Designing a small helical binder for a bacterial cytochrome c

The site on this bacterial cytochrome c poses a problem of mixed chemistry. Its helices expose leucines and alanines, which offer nonpolar surface to bury, among glutamates, histidines, an arginine and a lysine, which need water or a polar partner. A binder has to cover the first kind while accommodating the second. All structures and binding effects described here are predicted by computer rather than measured in a laboratory.

The target sequence is: MKRLLPLLLLLAVAPLNAADHSHEHADAPAMEHRKPITLSAEEKAHIHLEMRLFLAGTQKIVTGIAANDMKLVTAAASSLGMAAAHEVPAGLRARLPLEFKKLGQATHQGFDDLARDADSLADANHALRQLGQVMSNCVSCHAMYRLEARAGGK

The starting design, a 63-residue minibinder, is: MDALEKVLEMLLNKYPFKTIKDYVKKNGLDPADVRREIRDYLVKNPGKDGEDYLIEFWFYLPE

Predicted complex (target, then binder):
């Protein structure tokens, strides 16, 4: 007799309901205080690509720090620096709010500073503190703004 | 075809990253220009095959 089969615990957690959390969009209008930024489909794709690159690069930096692989940290951070920021199309840049652009600049500059210091100091704890400072820009921006599609379905 | 277009072609055909990086170096291509080529493709072609390969190569390039 297996009295210990807490049998039920994992079954009852409704794995079928895990798929439904997608019904809650980032837009919860009753509690939404974020400022909309209205963009075309192509302009949104540009911003979404930046977010994907930041996430992928942050993961590589964290992995490098944990392994004390400071060459990996340097390489990942430098690929996200101000040189990448300069590729934002002028039309898109003109549509972005000033504070959005300041947070974007601070983020790209923060990755350049992280790359420089990782290369010169090879200090994993210093890099981790700098990553935390960079990520505070992400938290601020995501607390302030949401993207919105322009009429026309692009 | 210019060298940046060739790099993109090699990426879309999933050539080994070292082969592509050696081509970038041999042709004196600036990593920033290669990253711009990748960005332009991904922005114009959302959801196309090879997105993850291009993003991984973005981080493979030297500064």

The binder meets the target mainly through its third and fourth helices. Mutations always refer to the binder, and each variant is built on and compared with the reference, the best design so far.

The first variant, Arg36→Met/Glu56→Asp, is predicted to destabilize the complex. Arg36, on the third helix, forms a salt bridge with target Glu87, and Glu56, on the fourth, forms one with target Lys60. Neither replacement keeps a steady contact, probably because methionine is uncharged and aspartate has less reach. A new hydrogen bond from binder Glu63 to target Ser78 does not compensate.

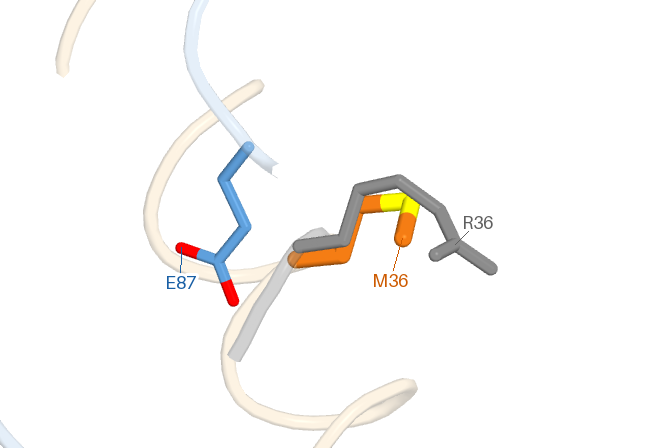
Arg36→Met near target Glu87, with the old side chain in gray, the new one in orange and target residues in blue. Only one of the repeated predictions is pictured each time, with dashes for its possible hydrogen bonds; the text counts only contacts that most of the models share.

Arg39→His/Val43→Lys is far less likely to bind, by the model. In the reference, Arg39 lies against target His46, Leu49 and Glu87, pairs with Glu50 and hydrogen-bonds to the Ala84 backbone. One turn along, Val43 rests against target Glu42, Ala45 and His46. The variant cannot be placed reliably on the target, so neither mutation can be singled out.

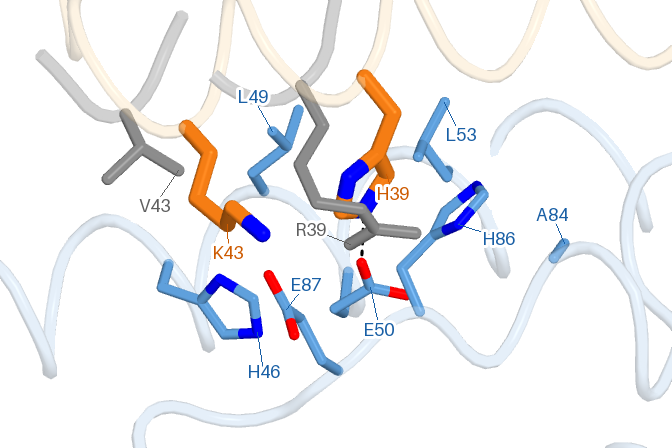
Arg39→His/Val43→Lys, with target residues including His46, Leu49 and Glu50.

Leu42→Glu is predicted to be harmless, and the reference stays. Both side chains lean on target Leu49, and binder Ile55 gains contact with target Arg52. Glutamate's methylene groups may supply enough nonpolar surface here.

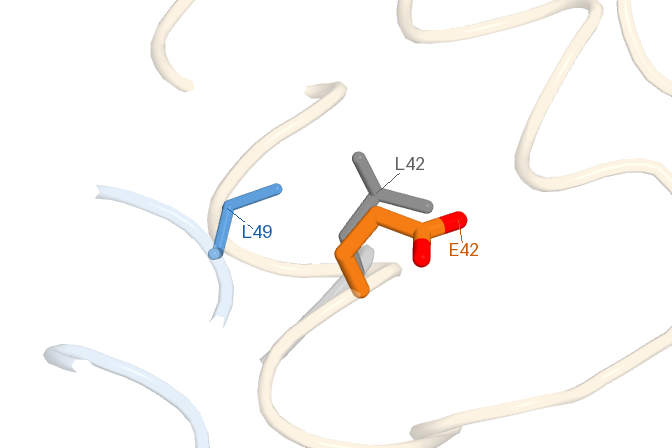
Leu42→Glu beside target Leu49.

With Lys44→Asp/Ile55→Val, predicted binding is much weaker. Ile55, on the fourth helix, sits against target Leu53, whereas valine, one carbon smaller, only grazes Arg52, Leu53 and Ala56. Aspartate gives up Lys44's faint contact with target Glu42, and Val43 loses that residue too. Poorer coverage of Leu53 is a plausible cause, but so is the charge reversal near an acidic residue.

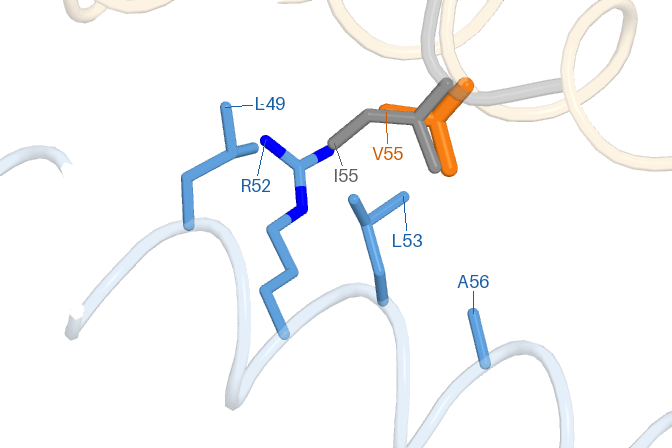
Ile55→Val with target Leu49, Arg52, Leu53 and Ala56.

Leu42→Tyr/Phe59→Asp is predicted to be harmful. Tyrosine still touches target Leu49. Phe59, however, spreads over target Leu53, Ala56, Gly57, Lys60, Ala76, Ser79 and Leu80, and aspartate keeps only Lys60, to which it adds a backbone hydrogen bond. The binder shifts, and its arginines at 35, 36 and 39 each lose a contact. A small charged group seems ill suited to this largely nonpolar hollow.

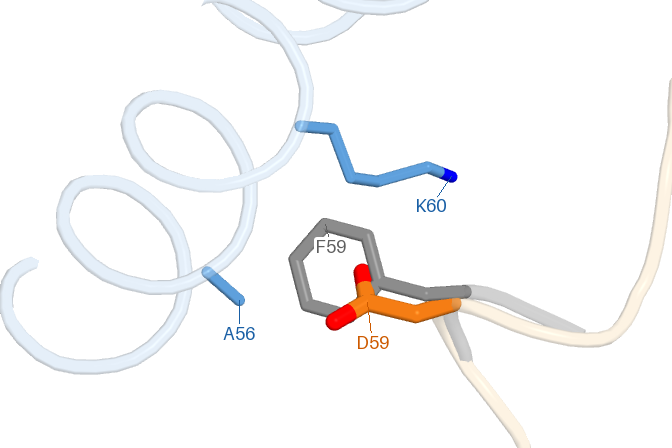
Phe59→Asp near target Ala56 and Lys60, with the old binder laid onto the new pose.

Arg39→Lys/Glu63→Tyr leaves predicted binding about the same. Lysine preserves the salt bridge to target Glu50 and the contacts with His46 and Leu49, but lets go of Ala84 and Glu87. Tyrosine, at the binder's tail, touches target Ala83 as well as Ser78. Either both mutations matter little or their effects cancel.

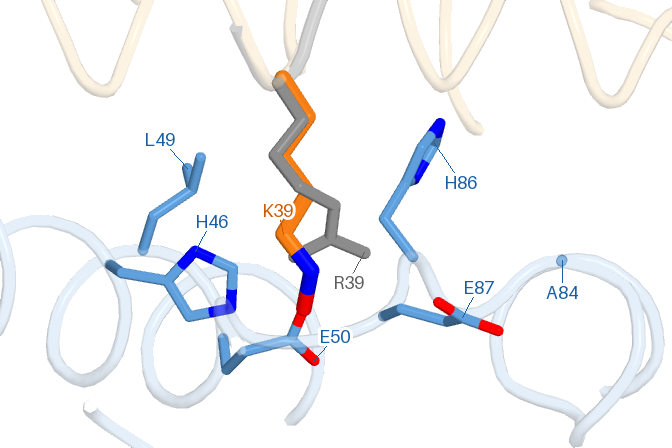
Arg39→Lys with target residues including Glu50, Ala84 and Glu87.

For Val43→Met, the model predicts weaker binding. Methionine keeps target Ala45 and His46 but loses Glu42, and binder Arg39 loses its hydrogen bond to the target's Ala84 backbone. The longer side chain may fit less well where the helices approach each other.

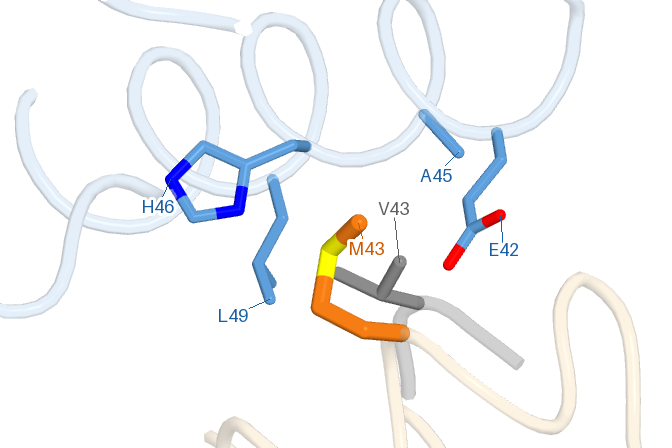
Val43→Met with target Glu42, Ala45, His46 and Leu49.

Arg39→Leu/Glu56→Asp is predicted to destabilize the complex severely. Leucine cannot form arginine's salt bridge to target Glu50, and the shorter acid at 56 has already failed to hold target Lys60 in an earlier variant. Losing both pairs may be too much, though the model finds no dependable arrangement in which to check this.

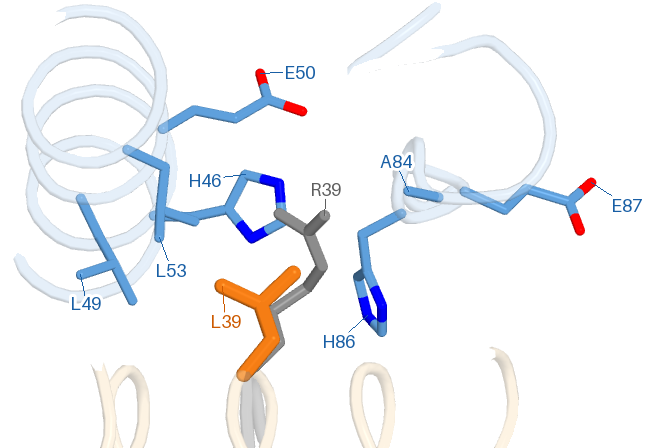
Arg39→Leu with target residues including His46, Leu49 and Glu50.

Asn27→Glu/Trp58→Tyr is predicted to stabilize the complex and becomes the reference. Position 27, on the second helix, has no steady target contact before or after. Tyrosine keeps tryptophan's contact with target Leu53 but not its hydrogen bond to the Ser79 backbone. Binder Arg35 also stops nestling against Ser79, Arg39 loses Ala84, and Val43 loses Glu42. These losses do not explain the gain.

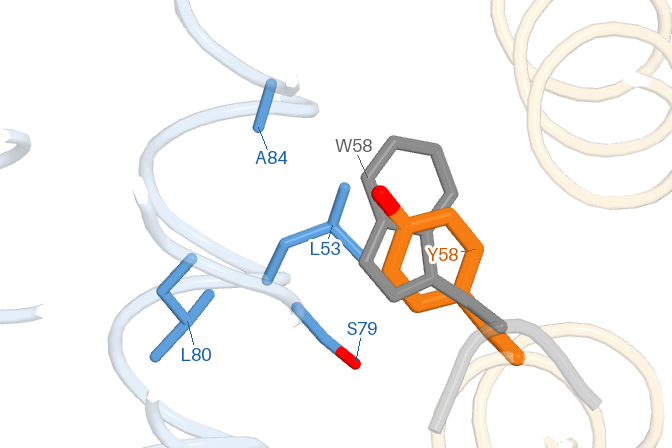
Trp58→Tyr with target Leu53, Ser79, Leu80 and Ala84.

Arg35→Asn is more likely to bind, by the model, and is carried forward. In the reference, this third-helix arginine hydrogen-bonds to target Ser79, while asparagine makes no lasting contact. The gain belongs to this mutation alone, yet the contacts give no reason for it. Perhaps immobilizing a long, charged side chain costs more than the bond repays.

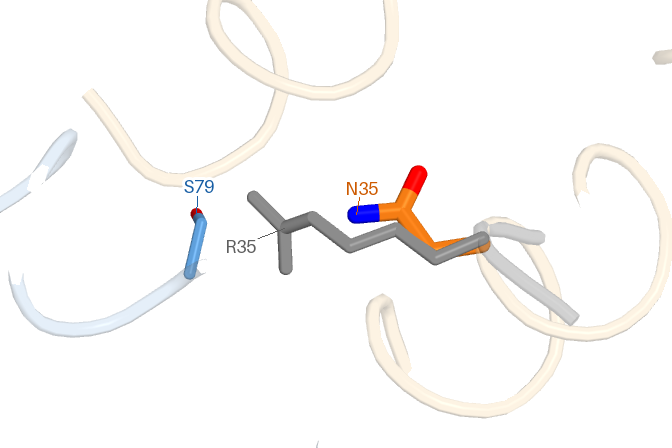
Arg35→Asn near target Ser79.

Predicted binding is much weaker with Phe59→Asn/Pro62→Ser. Asparagine hydrogen-bonds to target Ser79 and the Gly57 backbone, but gives up the ring's broad nonpolar contact. Serine settles against target Ala75, which proline only brushes, and binder Glu56 and Tyr58 gain contacts with target Lys60 and Ser79, respectively. As with aspartate at 59, the likeliest reading is that polar bonds cannot replace the buried ring.

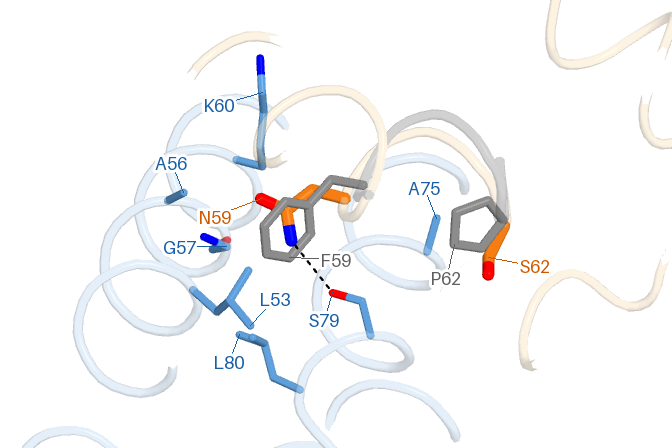
Phe59→Asn/Pro62→Ser with target residues including Leu53, Gly57, Ala75 and Ser79.

Arg36→Asn is predicted to be harmful. Asparagine still touches target Glu87, but a neutral hydrogen bond replaces the salt bridge. Although binder Tyr58 gains a hydrogen bond to the target's Ser79 backbone, the charge pair appears to be worth more in this reference.

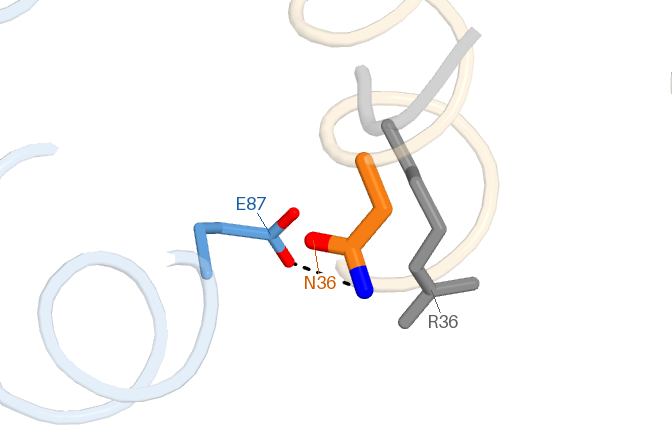
Arg36→Asn beside target Glu87.

Glu51→Lys/Pro62→Glu makes no real difference to predicted binding. Lysine stays against target Arg52, turning a salt bridge into a meeting of like charges, while glutamate at 62 skims target Ala75 and Ser79 much as proline does. The reversal may be tolerated because binder Asp52 also pairs with that arginine.

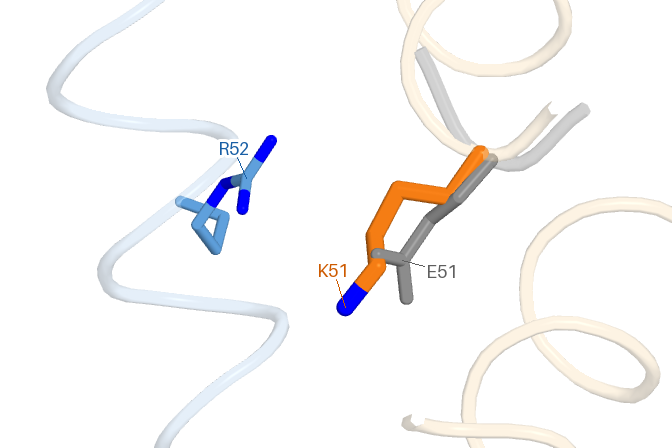
Glu51→Lys beside target Arg52.

Asp2→Thr/Arg39→Phe is predicted to be neutral, so the reference is unchanged. Position 2 makes no steady target contact in either form. Arg39 now touches target Leu49 and Glu87 and pairs with Glu50, whereas phenylalanine covers His46, Leu49, Glu50, Leu53 and His86. Binder Tyr58 gains a hydrogen bond to His86, but Arg36 parts from Glu87. The wider contact may roughly offset the lost salt bridges.

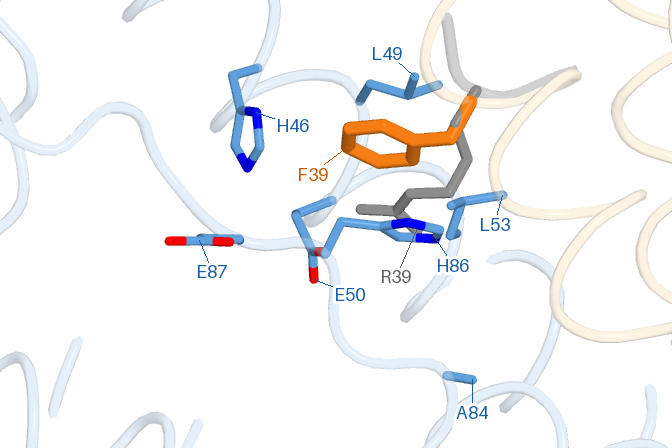
Arg39→Phe with target residues including His46, Leu49, Glu50 and His86.

Arg39→Phe/Pro62→Ala is predicted to be helpful and becomes the reference. The ring covers the same target residues, and Arg36 again loses Glu87. Binder Tyr58 now rests against target His86 as well as hydrogen-bonding to it, and alanine makes firmer contact with target Ala75 than proline does. Alanine also suits a helix better, which may help. However, the previous variant differs at position 2 as well, so the comparison does not isolate Ala62.

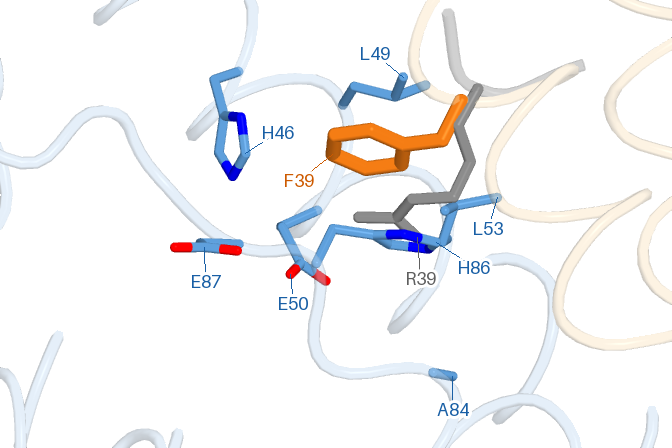
Arg39→Phe with target residues including Leu49, Leu53, His86 and Glu87.

Val43→Phe makes binding far less likely, by the model. Valine by now only skirts target Glu42, Ala45, His46 and Leu49. Phenylalanine presses against Glu42, Ala45 and His46, while distant binder Glu63 loses contact with target Leu72. The bulky ring may wedge the binder out of position, consistent with the poorer predictions for methionine and for the variant containing lysine here.

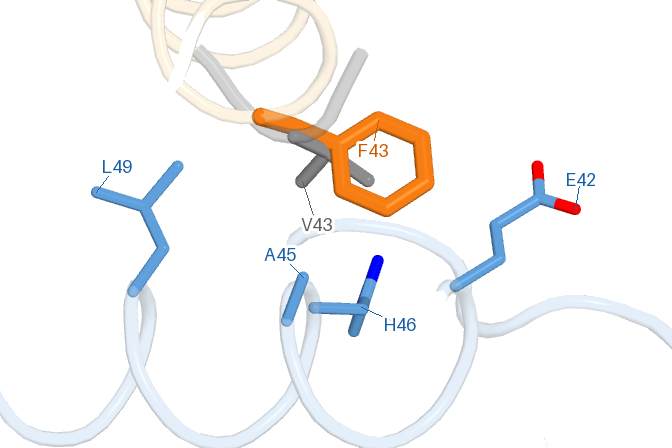
Val43→Phe with target Glu42, Ala45, His46 and Leu49.

The best design overall carries Asn27→Glu/Arg35→Asn/Arg39→Phe/Trp58→Tyr/Pro62→Ala. Its interface is modelled with confidence, and it is predicted to be far more likely to bind than the starting design.

Its sequence is: MDALEKVLEMLLNKYPFKTIKDYVKKEGLDPADVNREIFDYLVKNPGKDGEDYLIEFYFYLAE

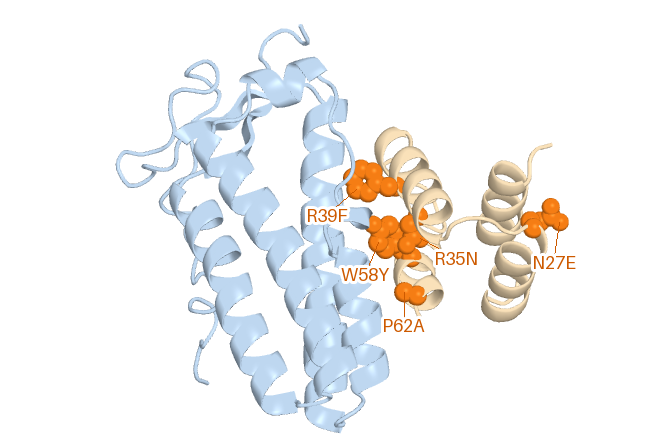
The whole final complex, with the target in pale blue, the binder in pale orange and side chains that differ from the start as orange spheres.

The predictions favor a binder that covers the nonpolar surface around target Leu49 and Leu53. Phe59 fills the hollow by target Ala56, Gly57 and Leu80, Ile55 covers Leu53, and Tyr58 links Leu53 to His86. Position 39 appears to suit either an aromatic ring or a long positive side chain that reaches target Glu50, and Ala62 fits against target Ala75. Around this core, the favored design pairs Glu56 with target Lys60, and Glu51 and Asp52 with target Arg52, although Glu51 seems dispensable, as does leucine at 42. Arginine is favored at 36 while it can reach target Glu87, and asparagine is favored over arginine at 35.

The predictions argue against side chains larger than valine at 43 and small polar ones at 59. From paired mutations only, they also caution against shortening Ile55 or Glu56 and against histidine or leucine at 39.